# Side-chain replacements in a minibinder against futalosine hydrolase

Target, futalosine hydrolase: MIALFFATEKECELIINSLSNKQFFSIKTVSFIKGKIKDVDLLLCISGIGKTSATLASVICFEKFSIKGTIVSGIGGAYPSSGLDIGSIVVAEKEIFADEGLLRNCNANIDSFIFLNSEEILLYVPHFLKTLPKGTFLTVSSCTGNLERAIFLEKNFNGICENMEGAAVAKVCEIYKIPCIEIRSISNIVTDRAELLSLKEISKASMIVQKFILEHIKLFEESL

Starting minibinder, 92 residues: GAEEIAAAVERILRRVDEQEAEDGDGDDEDSERLRRYYERIRIIGRVIQENLRGPSTPAIEQLNRDLLEAARRVYPHYLAFRAAVRARRAAR

Modelled complex:
């Protein structure tokens, strides 16, 4: 059975609606949907936003179910020099915990962060995905809305895409020795930004990666 | 130095302005994506120029070098996308 992780229901509405033989249930408040797409057995997990929720959900998932492979998906932000644009589909080669450290003198300094944990987790990139943009994803607990911070993170880690869950799920997959693919669609450029994404922006971007997963679900299964 | 960074930023911004003028204005998705690329490069350039108007410190100098490098890294992607848009428009 393949596990499919999304942080929010908004990011996986098309997947949910495409499942046959749907079985909705929860374990310790974590939402699961068991079903099939093109005869592929799927366990969809709606984990909640952030590293804590994603860790909890993936541990529960792997303790309760026999999972042969995992897909982590949703939206992400493109770092300024990546060449990615809104609507790009991008694949993680590596995940990094990018904001675990000491925040110092941020009011006076451009670079005020010392990393305490910047663990790197390798993700699986199957052959059929090799033509997509791919690289290092950074996982943060606070979306970056400041160009100085974005450049700092991008330069320090050579990151292309920012998200809030990927490194957590990938880390749990590494511990359980389960292959992990991470694929996201770009919803925004990581730069100066004062506002959260609208539901329309989230929906438009998340639809792109969802359609890709549905179209290629058998190739995902065969690669895992 | 500051003079080299200022000259490089001005060159990139001038090139983007010229290319935007050549491309014209439109309401289609390709036009929206071109405008997003123009905006990305211009935001970087304006921050560099604003930093150059203020006090110079080693930290600000390093930030300006990093910002200039970001603009230089995104510029080829913009040119590639622009070429694809021009080819699509020529095929109509």
């Amino acid at each position: 059975m393949i596990a499919l992780f999304f942080a929010t229901e908004k990011e996986c509405e098309l997947i949910i609606n495409s499942l046959s033989n749907k079985q909705f249930f929860s374990i310790k408040t974590v939402s699961f949907i068991k079903g099939k797409i093109k005869d592929v057995d799927l366990l969809l997990c709606i984990s909640g936003i952030g590293k804590t929720s994603a860790t909890l959900a993936s541990v529960i998932c792997f303790e309760k179910f026999s999972i042969k492979g995992t897909i982590v998906s949703g939206i992400g932000g493109a770092y300024p020099s990546s060449g990615l644009d809104i609507g790009s589909i991008v694949v993680a080669e590596k995940e990094i915990f990018a904001d675990e450290g000491l925040l110092r003198n941020c009011n006076a300094n451009i670079d005020s962060f010392i990393f305490l944990n910047s663990e790197e987790i390798l993700l699986y990139v199957p052959h059929f995905l090799k033509t997509l943009p791919k690289g290092t994803f950074l996982t943060v607990s606070s979306c970056t809305g400041n160009l100085e911070r974005a450049i700092f993170l991008e330069k320090n880690f050579n990151g292309i895409c920012e998200n809030m869950e990927g490194a957590a799920v990938a880390k749990v997959c590494e511990i359980y020795k389960i292959p992990c693919i991470e694929i996201r669609s770009i919803s925004n450029i990581v730069t100066d930004r004062a506002e959260l994404l609208s539901l329309k922006e989230i929906s438009k971007a998340s639809m792109i990666v969802q359609k890709f997963i549905l179209e290629h679900i058998k190739l995902f299964e065969e690669s895992l | 130095g500051a003079e080299e960074i200022a000259a490089a930023v001005e060159r990139i911004l001038r090139r983007v302005d010229e290319q935007e003028a050549e491309d014209g204005d439109g309401d289609d998705e390709d036009s929206e994506r071109l405008r997003r690329y123009y905006e990305r490069i211009r935001i970087i350039g304006r921050v560099i120029q604003e930093n150059l108007r203020g006090p110079s410190t080693p930290a600000i100098e390093q930030l300006n070098r990093d910002l200039l490098e970001a603009a230089r890294r995104v510029y080829p992607h913009y040119l590639a996308f622009r070429a694809a848009v021009r080819a699509r428009r020529a095929a109509r």

The site on the target combined a loop running from Tyr79 to Ile86, a helical face bearing Leu147, Glu148, Ile151 and Lys155, and the loop residues Ile110 and Ile189. Every structure and outcome described here was predicted by computation, not measured.

On helix 2 of the starting binder, Arg33 and Arg36 formed salt bridges with target Asp85, Arg40 hydrogen-bonded to the backbone of target Pro80 and Leu84, and Ile44 and Val47 rested against target Leu147. On helix 3, Ile60 and Leu63 met target Ile110, Asp66 and Leu67 faced the target helix, and Arg73 and His77 lay against target Ser81 and Gly83, respectively.

Each mutant was compared with the parent sequence, meaning the best design at that point.

## 1. V47F

Carrying V47F, the modelled complex appeared about as stable as that of the parent sequence. Valine and phenylalanine both lay against target Leu147, so the larger side chain found no new partner. The replacement was not kept.

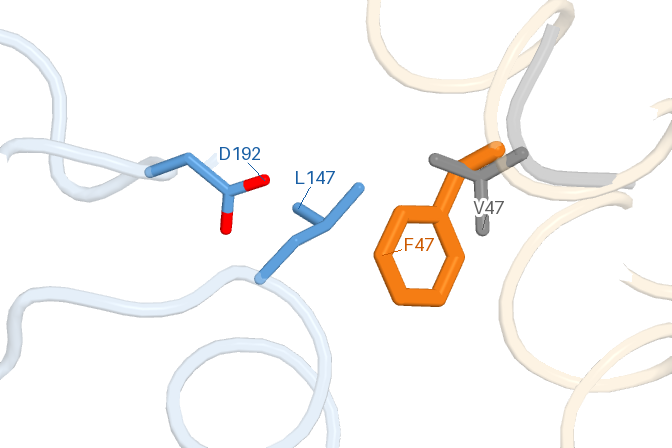
V47F beside target Leu147 and Asp192, with the old side chain in gray, the new one in orange and target residues in blue. These views use one predicted model apiece and draw its polar contacts as dashes; the text goes by what most predictions agree on, which may be fewer bonds.

## 2. D66Q

Predicted binding deteriorated after D66Q. Binder Asp66 had leaned on target Lys155 and formed a salt bridge with it, whereas the glutamine could not be placed reliably. Removing the negative charge opposite the lysine was the likely cost, and Asp66 stayed.

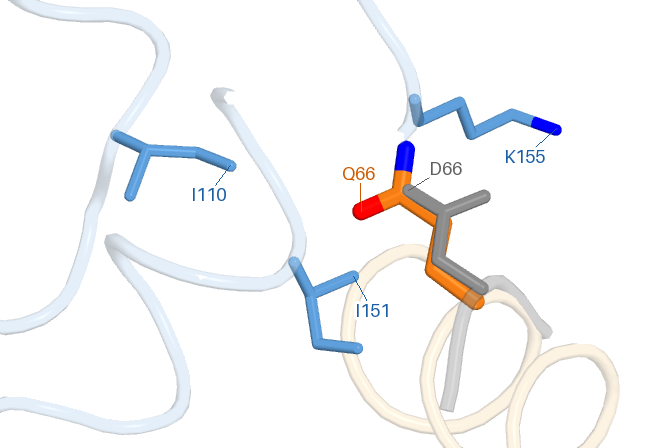
D66Q with target Ile110, Ile151 and Lys155.

## 3. H77N

With the parent sequence as the baseline, H77N lowered predicted affinity. The binder's histidine had covered target Gly83, while the position of the asparagine was uncertain. Glycine leaves the backbone accessible, and a flat ring may fit that surface better than a small amide. His77 was retained.

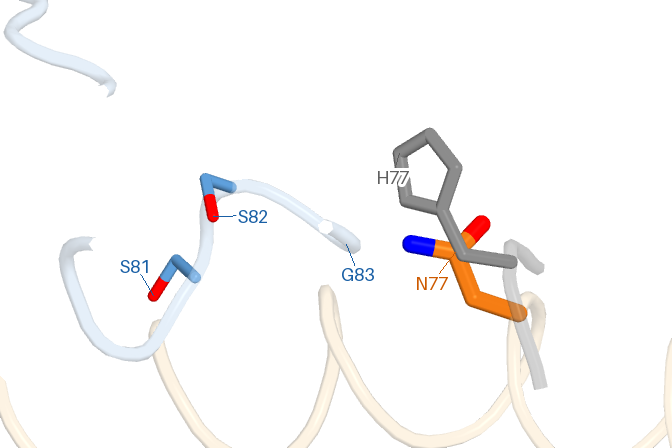
H77N with target Ser81, Ser82 and Gly83.

## 4. L67A

With L67A, the computed complex appeared more stable than that of the parent sequence. Binder Leu67 had contacted target Leu147 and Ile151, but alanine only grazed Ile151, and binder Arg40 lost its hydrogen bond to the target Pro80 backbone. These losses did not explain the gain, although the leucine may have crowded the interface. L67A was carried forward.

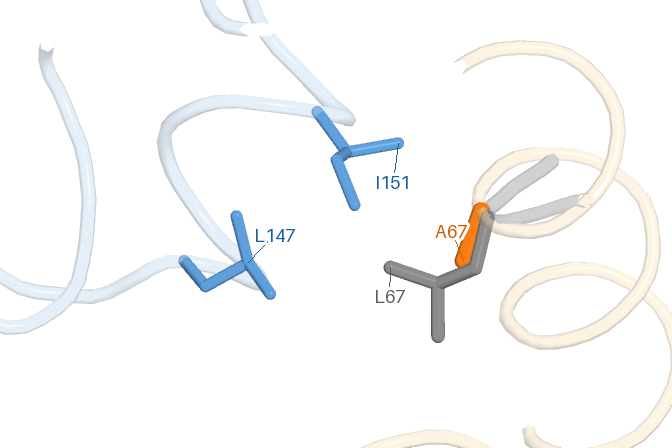
L67A with target Leu147 and Ile151.

## 5. V47F

After V47F, now made alongside Ala67, predicted binding improved. Where valine had reached only target Leu147, phenylalanine spread across Leu147, Glu148 and Ile151. The hydrogen bond from binder Arg40 to target Pro80 also returned.

The same replacement had been neutral in mutant 1, and the two backgrounds differed only at binder position 67. Shortening that leucine probably left room for the ring to reach the hydrophobic surface of target Ile151. V47F joined L67A in the parent sequence.

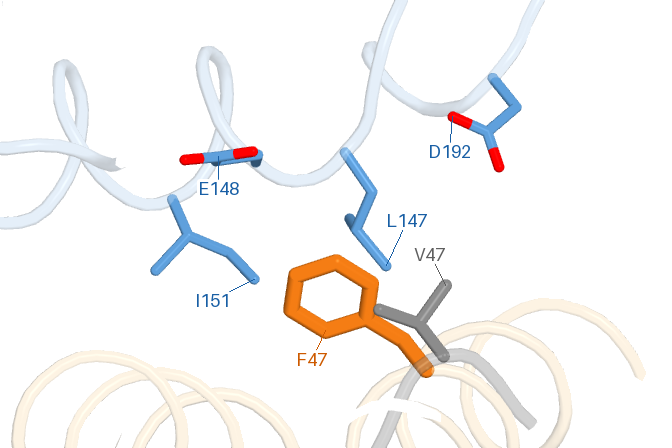
V47F with target Leu147, Glu148, Ile151 and Asp192.

## 6. E22A

E22A kept expected affinity near the level of the parent sequence. This position lay on binder helix 1, where neither glutamate nor alanine made lasting contact with the target. The bond between binder Arg40 and target Pro80 disappeared again, at no evident cost. The replacement was set aside.

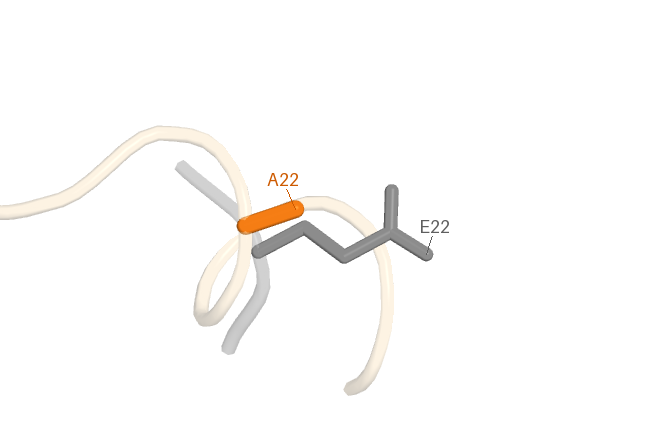
E22A, with no target residue near enough to be drawn.

## 7. H77S

Carrying H77S, the modelled complex appeared far less stable than that of the parent sequence. Serine only brushed target Gly83, which the histidine had covered. Binder Arg40 also shifted, gaining hydrogen bonds to target Ser82 and the Tyr79 backbone while losing its packing against Pro80.

Together with H77N, this suggested that a small polar side chain could not stand in for the ring. His77 stayed.

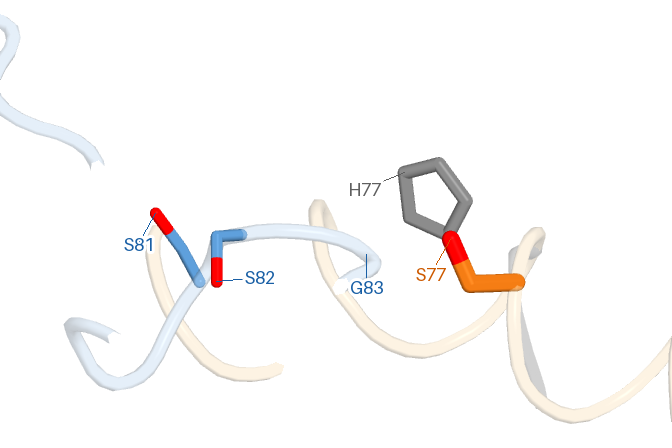
H77S with target Ser81, Ser82 and Gly83.

## 8. E50K

Computed binding remained comparable after E50K. Neither side chain at this position on binder helix 2 engaged the target consistently, which probably explained why reversing the charge mattered so little. Binder Arg40 again let go of the target Pro80 backbone, and the parent sequence was left unchanged.

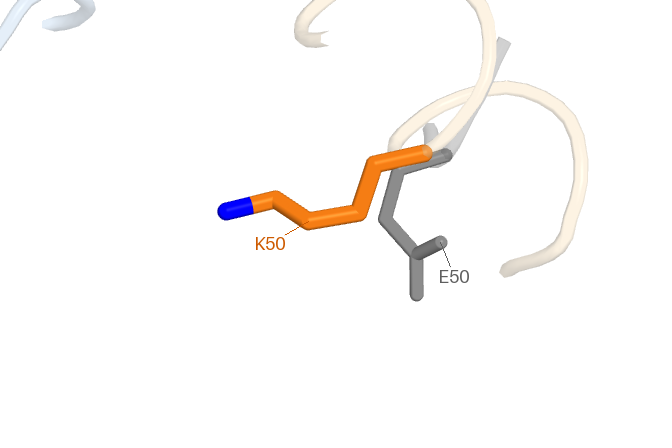
E50K, with no target residue within drawing range.

## 9. R40K

Relative to the parent sequence, R40K sharply lowered predicted affinity. Binder Arg40 had hydrogen-bonded to the backbone of target Pro80, Ser82 and Leu84 while resting against Pro80 and Ile189. Lysine had no well-defined placement.

Because lysine preserved the positive charge, charge alone seemed insufficient. Arginine's flat guanidinium group can donate hydrogen bonds to carbonyls spread around a loop, a geometry that lysine's compact amino group cannot easily copy. Arg40 was kept.

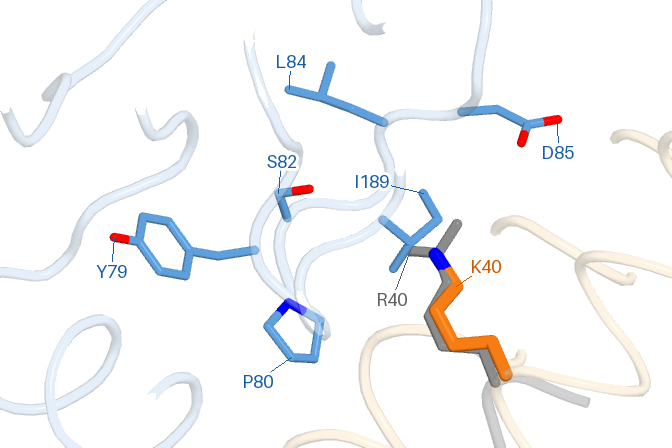
R40K with target Tyr79, Pro80, Ser82, Leu84, Asp85 and Ile189.

## 10. Y37W

With Y37W, the predicted complex appeared more stable than that of the parent sequence. Tyr37, on binder helix 2, had hydrogen-bonded to the backbone of target Gly83, whereas tryptophan lay against Gly83 and Asp85. The broad indole surface may have been worth more on this loop than the tyrosine's hydrogen bond.

Binder Arg40 also gained a bond to the target Tyr79 backbone and lost its packing against Pro80, but the same shift had accompanied H77S, so it was no sure sign of improvement. Y37W was carried forward with V47F and L67A.

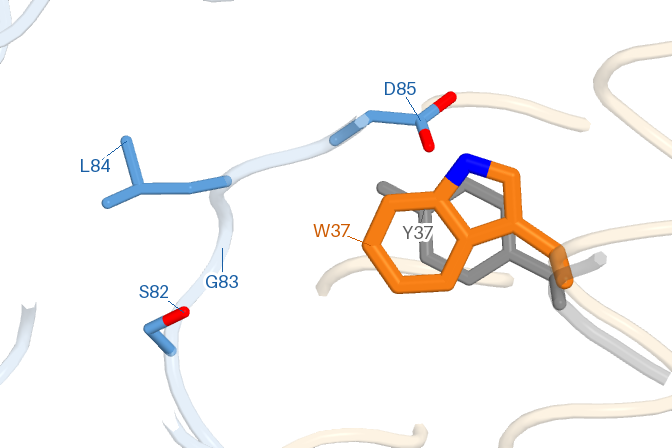
Y37W with target Ser82, Gly83, Leu84 and Asp85.

## 11. R73Y

Modelled binding deteriorated greatly after R73Y. Both side chains sat against target Ser81, so the local contact did not account for the drop. Elsewhere, binder Arg36 lost contact with target Ile86 and binder Arg40 lost its bond to the target Ser82 backbone, while binder Ile60 gained contact with target Ile110. The stiff ring may have altered how the binder sat on the loop. Arg73 remained.

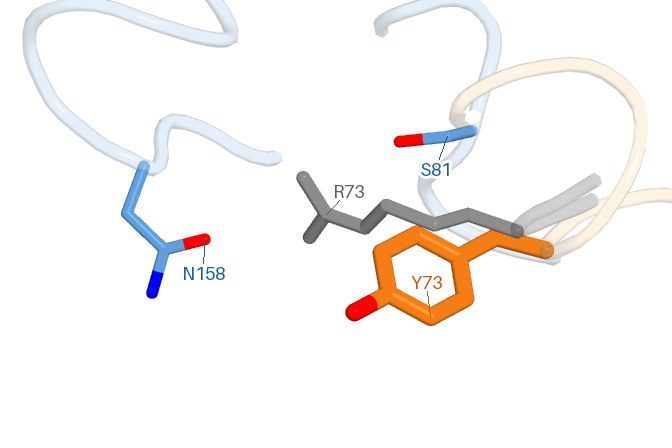
R73Y with target Ser81 and Asn158.

## 12. E4A

Against the parent sequence, E4A left predicted affinity near baseline. Binder position 4, on helix 1, had no persistent target contact with either side chain. Binder Arg36 lost its contact with target Ile86, suggesting that this loss alone had not caused the drop with R73Y. E4A was not adopted.

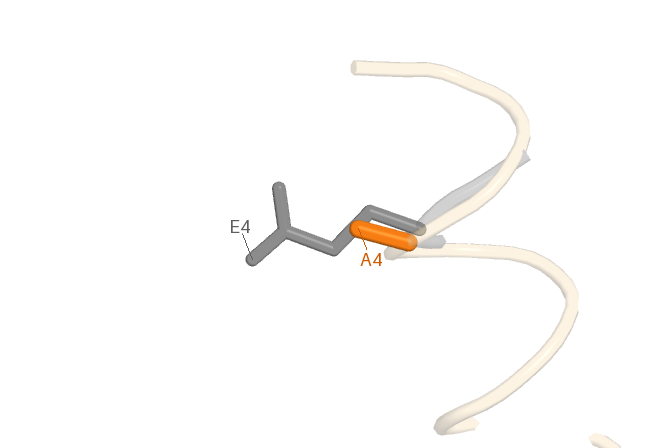
E4A, with no target residue close enough to appear.

## 13. R40I

Carrying R40I, the computed complex appeared much less stable than that of the parent sequence. Isoleucine preserved the contact with target Ile189, and binder Ile44 settled against target Leu147, but the hydrogen bonds to target Tyr79, Pro80, Ser82 and Leu84 were gone.

Neither lysine's charge nor isoleucine's packing had substituted for arginine, which pointed to the hydrogen-bond network as its main contribution. Arg40 was retained.

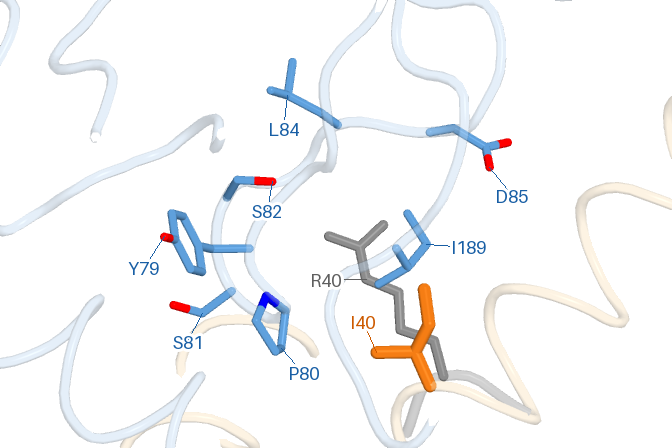
R40I with target Tyr79, Pro80, Ser81, Ser82, Leu84, Asp85 and Ile189.

## 14. E22A

After E22A, this time in the parent sequence containing Trp37, expected binding remained comparable. As before, neither residue at binder position 22 held a steady contact with the target, and Glu22 stayed.

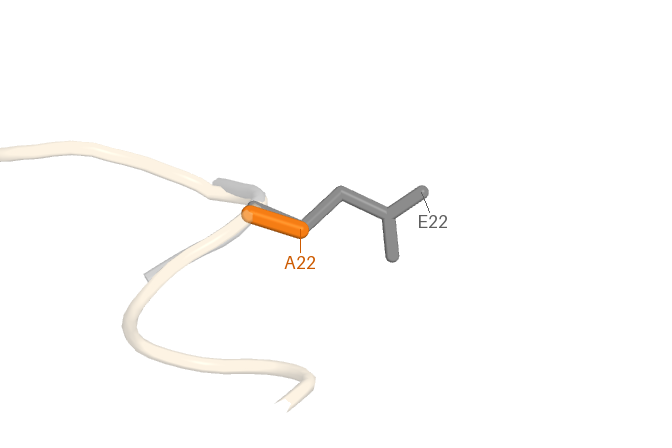
E22A, with no target residue near enough to be shown.

## 15. I44L

With the parent sequence as the baseline, I44L kept predicted affinity about level. Binder Ile44 had only skimmed target Pro80 and Leu147, while leucine made fuller contact with Leu147. These similarly sized hydrophobic residues seemed interchangeable here, and the replacement was not kept.

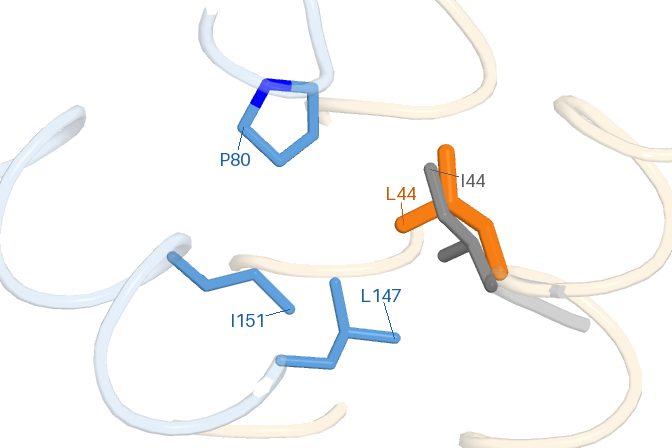
I44L with target Pro80, Leu147 and Ile151.

## The resulting design

The best design was mutant 10, carrying Y37W + V47F + L67A: GAEEIAAAVERILRRVDEQEAEDGDGDDEDSERLRRWYERIRIIGRFIQENLRGPSTPAIEQLNRDALEAARRVYPHYLAFRAAVRARRAAR

It was predicted to bind far better than the starting design, although confidence in its modelled interface was only moderate.

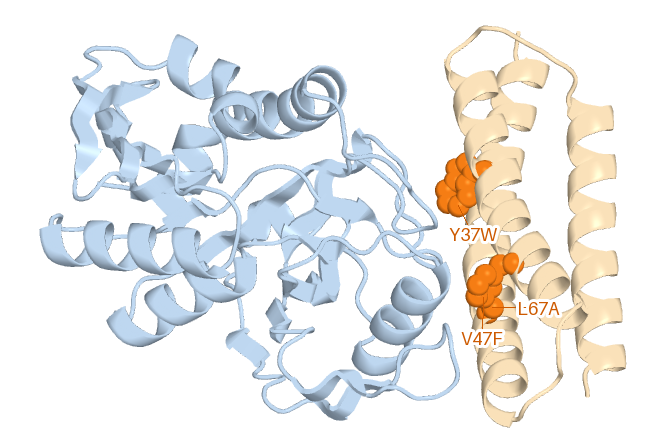
The whole final complex, with the target in pale blue, the binder in pale orange and the side chains from Y37W + V47F + L67A as orange spheres.

## What the target wanted from a binder

At the target's Tyr79 to Ile86 loop, the predictions favored arginine at binder position 40 to hydrogen-bond with the backbone, and flat rings, Trp37 and His77, over target Gly83. They also preferred arginine to tyrosine at binder position 73, beside target Ser81. Binder Arg33 and Arg36 paired with target Asp85 in both the starting and final designs, but neither was tested.

At the target helix, the predictions favored an acidic residue at binder position 66 opposite Lys155, and an aromatic ring at position 47 over Leu147 and Ile151. That ring helped only with the small alanine at position 67, so the two positions were best treated as a pair.

Replacements at binder positions 4, 22, 44 and 50 made little predicted difference. The changes to avoid were lysine or isoleucine at 40, small polar residues at 77, tyrosine at 73 and neutral glutamine at 66.